# Mutating an antibody against a GntR family regulator

Our target is a GntR family transcriptional regulator from Streptomyces.

Target sequence, whose residues carry no prefix: MPDRDLPPYRRIADDLRAAIATAKLAPGEKLKSENELKDLYGTTRVTVRKALALLKADGLLISEQGRGVFVRQ

Starting antibody Fv, numbered sequentially along its heavy (H:) and light (L:) chains: VH: EVQLQQSGAELVKPGASVKISCKASGYTDTDVSINWVKQSRGKSLEWIGYINPGKGYTNYNQRFKGKATLTVDKSSSTAYIQLNSLTSEDSAVYYCARVYYDYGILEEYWGQGTSVTVSS VL: DIVMTQTTSSLSASLGDRVTISCRASQDIYYLLNWYQQKPDGTVKLLLYYASDLQSGVPSRFSGSGSGTDYSLTISNLEPEDIATYYCQQYRSLTRTFGGGTKLEIK

Predicted starting complex, target first:
Amino acid sequence: MPDRDLPPYRRIADDLRAAIATAKLAPGEKLKSENELKDLYGTTRVTVRKALALLKADGLLISEQGRGVFVRQ
Amino acid sequence: EVQLQQSGAELVKPGASVKISCKASGYTDTDVSINWVKQSRGKSLEWIGYINPGKGYTNYNQRFKGKATLTVDKSSSTAYIQLNSLTSEDSAVYYCARVYYDYGILEEYWGQGTSVTVSS
Amino acid sequence: DIVMTQTTSSLSASLGDRVTISCRASQDIYYLLNWYQQKPDGTVKLLLYYASDLQSGVPSRFSGSGSGTDYSLTISNLEPEDIATYYCQQYRSLTRTFGGGTKLEIK
């Protein structure tokens, strides 16, 4: 079965993990804003926040207050 | 289909350095990484690192820090790996691979490999 | 580093058979796993990424499955061109690691 039965926030998190792992998103790079990601993935800000929270918990992203969300160095 | 062409086999003495080239052909490259992989005779593949030419950064497997240096010449679409202070344990086939990722779609194509033999 | 284990180092099968090659990760890799084919002449090709997605041009007789730490490559209806060594590789971490490989022989 080619499709995974995953909630939308997990699919977004997996896509961002792949983007980091393949160097499409570089260490230290600033991610698009929550609103930009919402529009890019065709979803809600809540769903984007859940995906980003998962990646922060895994140590792949870091929030810097007033500056945005970044790929951890 | 994208083809990567690597430079020819190298026979070198211990302590020397070698530089292997990897030239892409085919698709226009905008935002990809060039990965390097080592395979010693009869053994598995070992990831050395990658370089992202568009963003100008590298990421190395810790085991290869100090051994390998990855560079790219964007004008010729050619990536390089330089291997320093060669020993017999560096004898292997070295592959380059071009990796492109775009929103759930991954494209990856490998060069033909370059044999490096280090002999005293 | 995430350790990738392919317990079976060598397999023999007949043309037309269905074979399954296993791969286990030392920790959860979230489907971020590639399968590679290395022909006897050394040529390496990506077959599958994200555990089960086919790269363009790869025959549909190749399929992938698994989750968490346990993943498999299945080759149905074996053909002579499938003589190769098959490697899994995780890309969940920034340091990519490969399994030890499984050599497939046609008897």

Every structure here is modeled, so every effect on binding is a prediction rather than a measurement.

## 1. H:Tyr50 and L:Arg92

We begin with aspartate in place of H:Tyr50, which rests on Ala23, and proline in place of L:Arg92, which salt-bridges Asp58 near the like-charged Arg17.

The mutant comes out behind in the prediction, so the starting design remains the parent. Both new residues only graze the target, and neighboring hydrogen bonds to the Thr22 and Ala23 backbone disappear. Either mutation could be responsible.

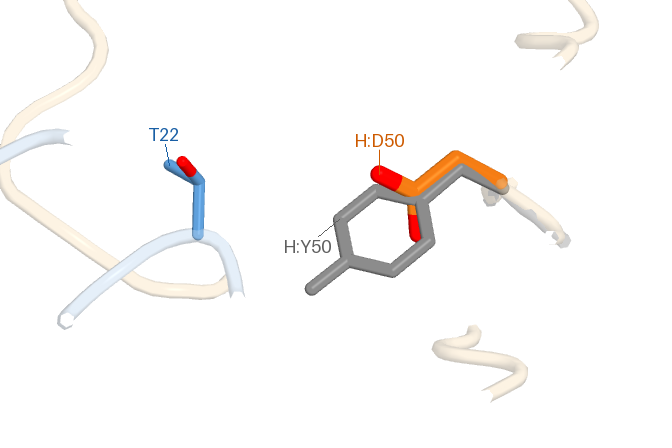
Aspartate in place of H:Tyr50 near Thr22, with the parent laid onto the new pose (old side chain gray, new orange, target blue). Dashes in these pictures mark polar contacts in a single prediction; the description keeps to bonds found in a majority of the models.

## 2. H:Tyr57

Next is isoleucine in place of H:Tyr57, which hydrogen-bonds to the Ala23 backbone and covers Ala26 and Pro27.

The prediction is about level, and the parent stays. Isoleucine retains only Ala26, suggesting that tyrosine's other contacts are dispensable.

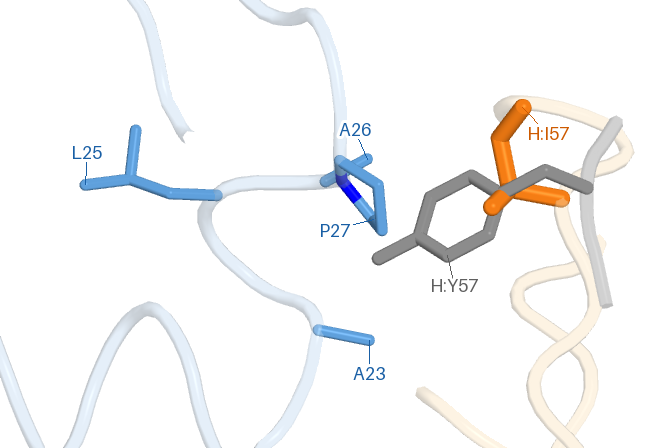
Isoleucine in place of H:Tyr57, with Ala23, Ala26 and Pro27.

## 3. H:Pro53 and H:Tyr57

Now take alanine in place of that same H:Tyr57, plus threonine in place of H:Pro53, which has no steady target contact.

This pair is computed to be favorable and becomes the parent. Threonine stays off the target and alanine brushes Ala26 and Pro27, but H:Tyr50 now reaches Pro27 and the Ile20 backbone, while L:Leu94 meets Leu60. H:Gly104 loses its bond to Asp15. Perhaps the loop settles differently, through either mutation.

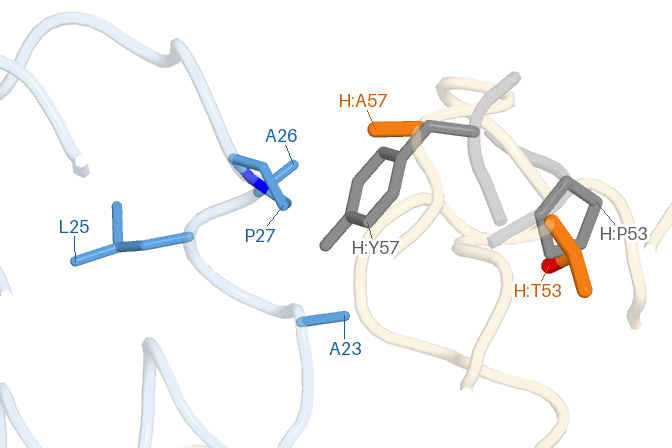
Threonine in place of H:Pro53 and alanine in place of H:Tyr57, with Ala26 and Pro27.

## 4. H:Asp31 and H:Tyr50

Here we have serine in place of H:Asp31, which skims Lys24, and glutamate in place of H:Tyr50, which contacts Ile20, Ala23 and Pro27.

Together they are predicted to destabilize the complex severely. No reliable pose emerges; a charge on this nonpolar patch is a plausible cause.

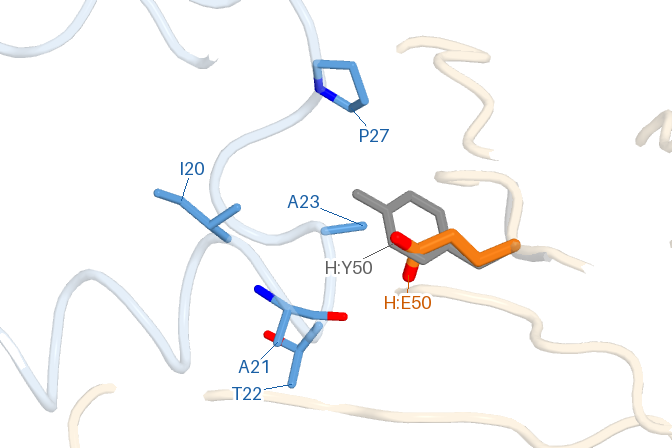
Glutamate in place of H:Tyr50, laid onto the parent's pose near Ile20, Ala23 and Pro27.

## 5. H:Val99 and L:Arg96

Consider aspartate in place of H:Val99, which lies against Thr22, with asparagine in place of L:Arg96, which touches Ala21 and bonds to its backbone.

The mutant is far inferior by the score and cannot be placed confidently. Aspartate may bury a charge, and asparagine may fall short of the backbone.

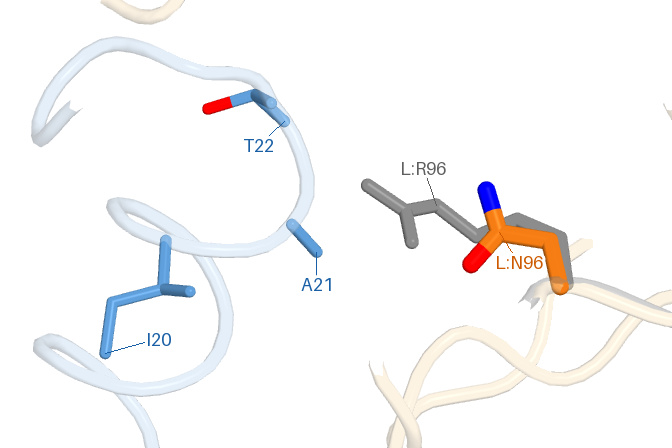
Asparagine in place of L:Arg96, laid onto the parent's pose near Ala21 and Thr22.

## 6. L:Tyr30 and L:Tyr31

What about arginine in place of L:Tyr30 and lysine in place of L:Tyr31? The first ring leans on Arg10, the second on Arg4 and Leu6.

The combination is computed to be unfavorable. Arginine pairs with Asp14 and lysine with Asp3, but L:Tyr50 and L:Asp53 release Arg4. The new arginine also sits near Arg10 and Arg17, which probably repel it.

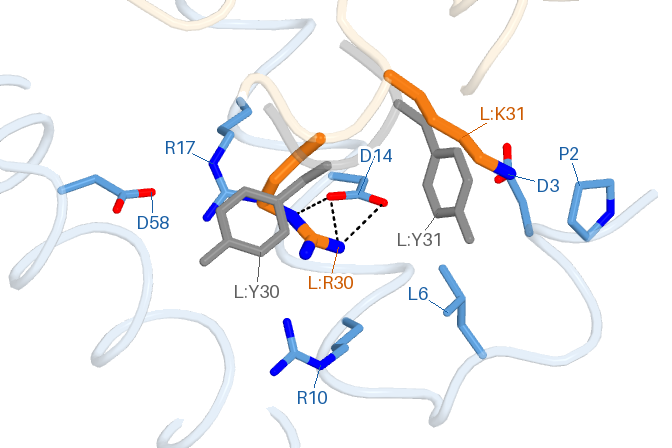
Arginine in place of L:Tyr30 and lysine in place of L:Tyr31, with Asp3, Arg10, Asp14 and Arg17.

## 7. H:Ala57

We turn to valine in place of H:Ala57, which just reaches Ala26 and Pro27.

The prediction is roughly a tie, so alanine remains. Valine sits more snugly on both, perhaps offset by H:Tyr50 losing its Ile20 bond.

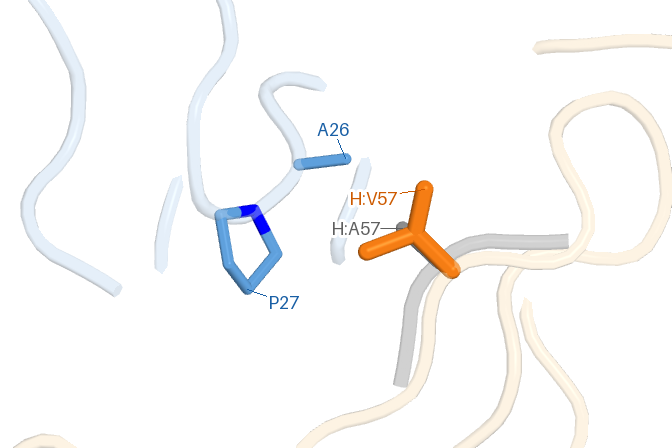
Valine in place of H:Ala57, with Ala26 and Pro27.

## 8. H:Tyr101 and L:Ser52

This mutant has leucine in place of H:Tyr101, which bonds to Asp15 and spans Ala18, Ala19 and Thr22, and tyrosine in place of L:Ser52, which grazes Arg4.

It comes out far behind in the prediction. L:Tyr52 covers Asp3 and Arg4, but leucine keeps only the alanines, and H:Asp102 loses its salt bridge to Lys24. The missing heavy-chain tyrosine seems the likelier cause, though it is not tested alone.

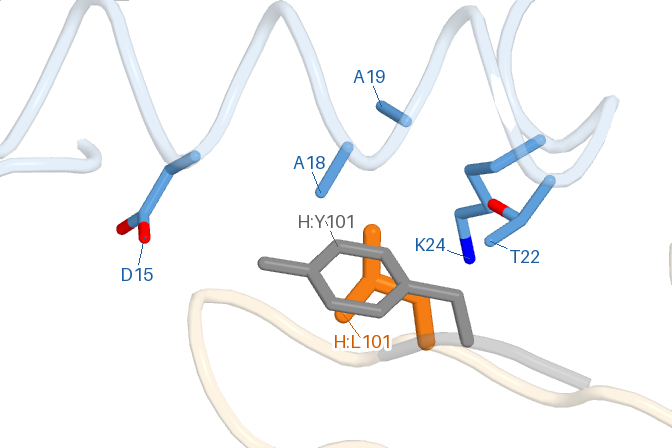
Leucine in place of H:Tyr101, with Asp15, Ala18, Ala19 and Thr22.

## 9. L:Ser52

Now for aspartate in place of L:Ser52, still at the fringe of Arg4.

The mutation is computed to be about neutral and is dropped. Aspartate touches Pro2 without bridging to Arg4, so its charge apparently adds little.

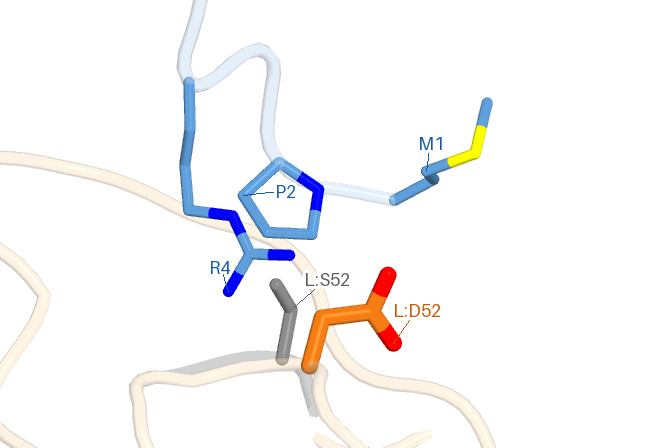
Aspartate in place of L:Ser52, with Pro2 and Arg4.

## 10. H:Ser33 and L:Tyr50

Take aspartate in place of H:Ser33, which bonds to the Thr22 backbone, and histidine in place of L:Tyr50, which packs against and bonds to Arg4 and Asp14.

The pair is computed to be strongly unfavorable, leaving no trustworthy pose. One possible reason is that aspartate cannot donate a hydrogen bond as serine can.

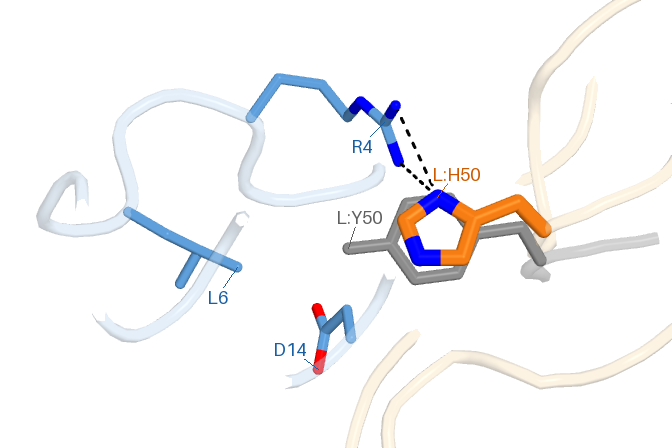
Histidine in place of L:Tyr50, with Arg4, Leu6 and Asp14.

## 11. H:Tyr50 and L:Tyr30

Next come phenylalanine in place of H:Tyr50, removing the hydroxyl near Ile20, and tryptophan in place of L:Tyr30, which rests on Arg10.

By the score they are about even with the parent, which stands. Phenylalanine keeps Ala23 and Pro27, while tryptophan adds Arg17 and Leu54. That packing may balance the lost bonds from H:Tyr50 to Ile20 and from L:Arg96 to Ala21.

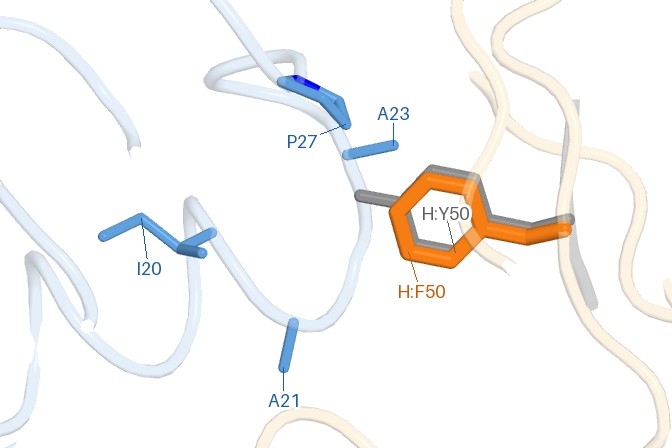
Phenylalanine in place of H:Tyr50, with Ile20, Ala23 and Pro27.

## 12. H:Thr58

Here is phenylalanine in place of H:Thr58, which has only glancing contact with Pro27.

Predicted stability hardly moves, and threonine stays. The ring engages Pro27 no further. H:Gly104 regains Asp15 while H:Tyr50 loses Ile20 and Pro27, possibly an even trade.

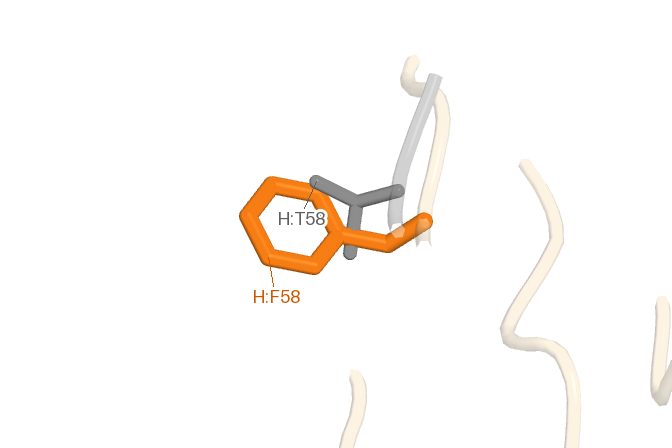
Phenylalanine in place of H:Thr58, with no target residue close enough to draw.

## 13. L:Leu32

Consider histidine in place of L:Leu32, which lies against Arg17.

The mutation is predicted to stabilize the complex, and we carry it forward. Histidine touches and hydrogen-bonds to Asp14 and Arg17, and L:Arg92 gains a backbone bond to Arg17. A polar ring probably suits this charged patch better than leucine.

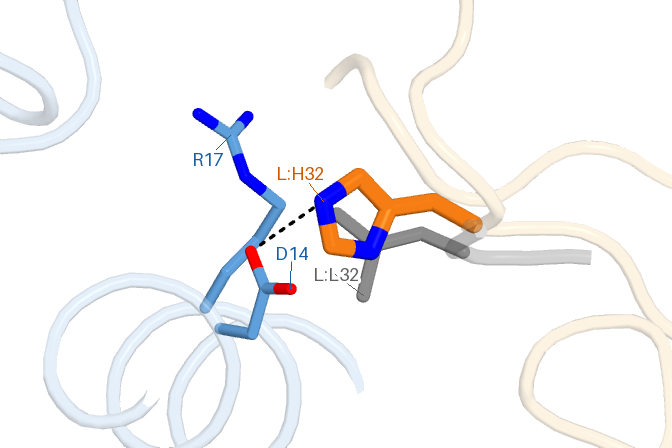
Histidine in place of L:Leu32, with Asp14 and Arg17.

## 14. L:Tyr50

Histidine in place of L:Tyr50 returns, this time alone. In this parent, tyrosine rests on Asp14 and bonds to it.

The mutant is inferior by the score. Histidine keeps Asp14 and even bonds to Arg4, so its own contacts do not explain the result. Packing lost between L:Ser52 and Pro2, and between L:Arg92 and Arg17, may contribute.

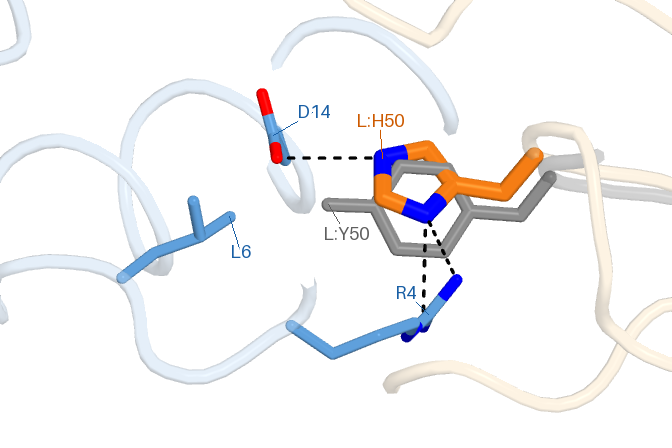
Histidine in place of L:Tyr50, beside Arg4, Leu6 and Asp14.

## 15. L:Arg92

What about tyrosine in place of L:Arg92, which pairs with Asp58 but presses against the positive Arg17?

Tyrosine comes out ahead in the prediction and joins the parent. It lies along Arg17 and hydrogen-bonds to both residues, although L:His32 loses its bonds to Asp14 and Arg17. Relief of charge repulsion likely helps.

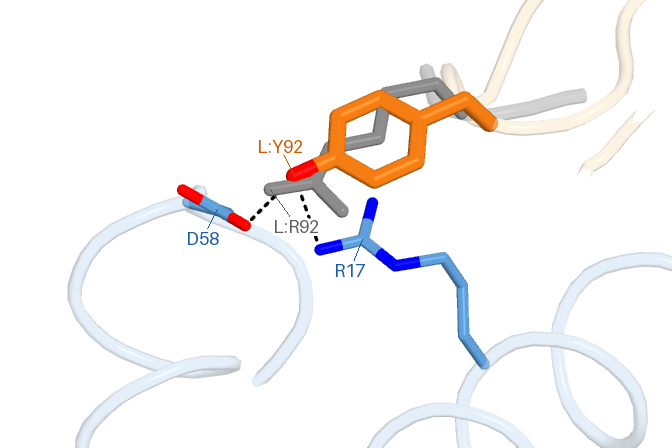
Tyrosine in place of L:Arg92, with Arg17 and Asp58.

## 16. H:Asn52 and L:Tyr30

Now we have histidine in place of H:Asn52, which bonds to the Ala23 backbone and touches Ala26, and serine in place of L:Tyr30, which leans on Arg10.

The pair is superior by the score, and both are kept. Histidine rests on Ala23, while serine hydrogen-bonds to Arg10 and Asp14. H:Asp31 gains a salt bridge to Lys24, and H:Gly104 and L:His32 bond to Asp15 and Asp14 respectively. This polar network may explain the gain, but neither mutation can claim it alone.

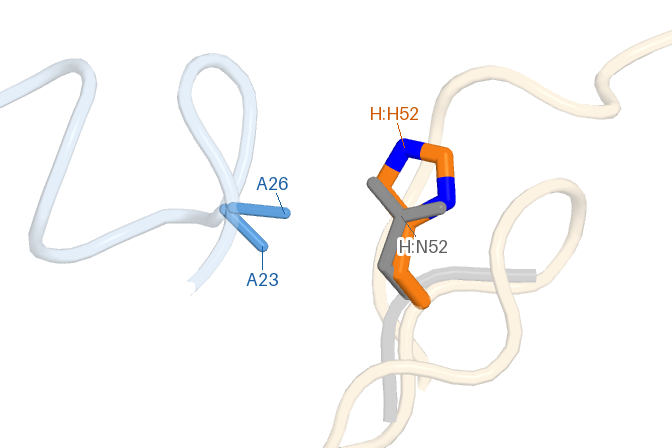
Histidine in place of H:Asn52, with Ala23 and Ala26.

## 17. L:Tyr92

Take leucine in place of L:Tyr92, the hydrogen-bonding partner of Arg17 and Asp58.

This is predicted to destabilize the complex, so tyrosine stays. Leucine keeps only the packing against Arg17, and L:Ser30 and L:His32 lose their bonds to Asp14. The position seems to need hydrogen bonding as well as bulk.

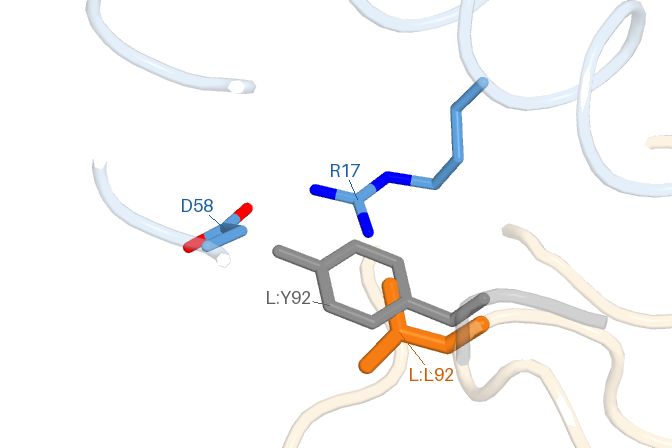
Leucine in place of L:Tyr92, with Arg17 and Asp58.

## What this target wants

The best design is mutant 16, far ahead of the start in the prediction. It carries H:His52, H:Thr53, H:Ala57, L:Ser30, L:His32 and L:Tyr92.

Its sequence: VH: EVQLQQSGAELVKPGASVKISCKASGYTDTDVSINWVKQSRGKSLEWIGYIHTGKGATNYNQRFKGKATLTVDKSSSTAYIQLNSLTSEDSAVYYCARVYYDYGILEEYWGQGTSVTVSS VL: DIVMTQTTSSLSASLGDRVTISCRASQDISYHLNWYQQKPDGTVKLLLYYASDLQSGVPSRFSGSGSGTDYSLTISNLEPEDIATYYCQQYYSLTRTFGGGTKLEIK

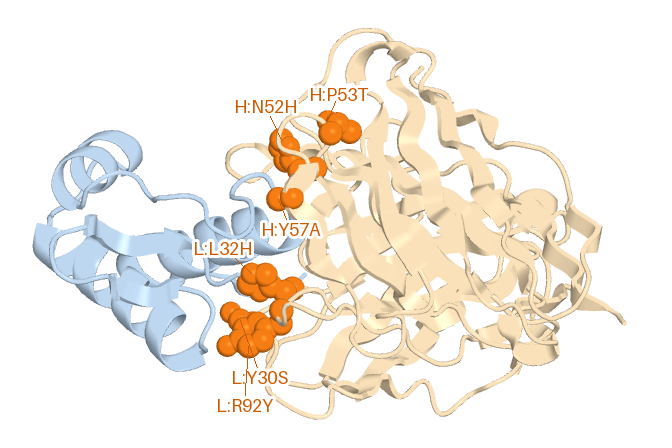
The final complex, with the target pale blue, the binder pale orange and the mutated side chains as orange spheres.

The predictions favor rings that both pack and hydrogen-bond along the target's helix from Asp14 to Thr22: tyrosines at H:101, L:50 and L:92, and histidine at L:32. They also favor an aromatic ring at H:50, over Ala23 and Pro27. The best design retains backbone bonds from H:Ser33 and L:Arg96, nonpolar packing from H:Val99, and salt bridges to Arg4, Lys24 and Glu29. Positions H:57 and H:58 look tolerant, and L:30 accommodates serine or an aromatic ring.

The predictions argue against positive charge beside Arg10 and Arg17, and against acids at H:33, H:50 and H:99, although those acids appear only in paired mutations. Around Asp14, Arg17 and Asp58, they favor neutral side chains that can hydrogen-bond.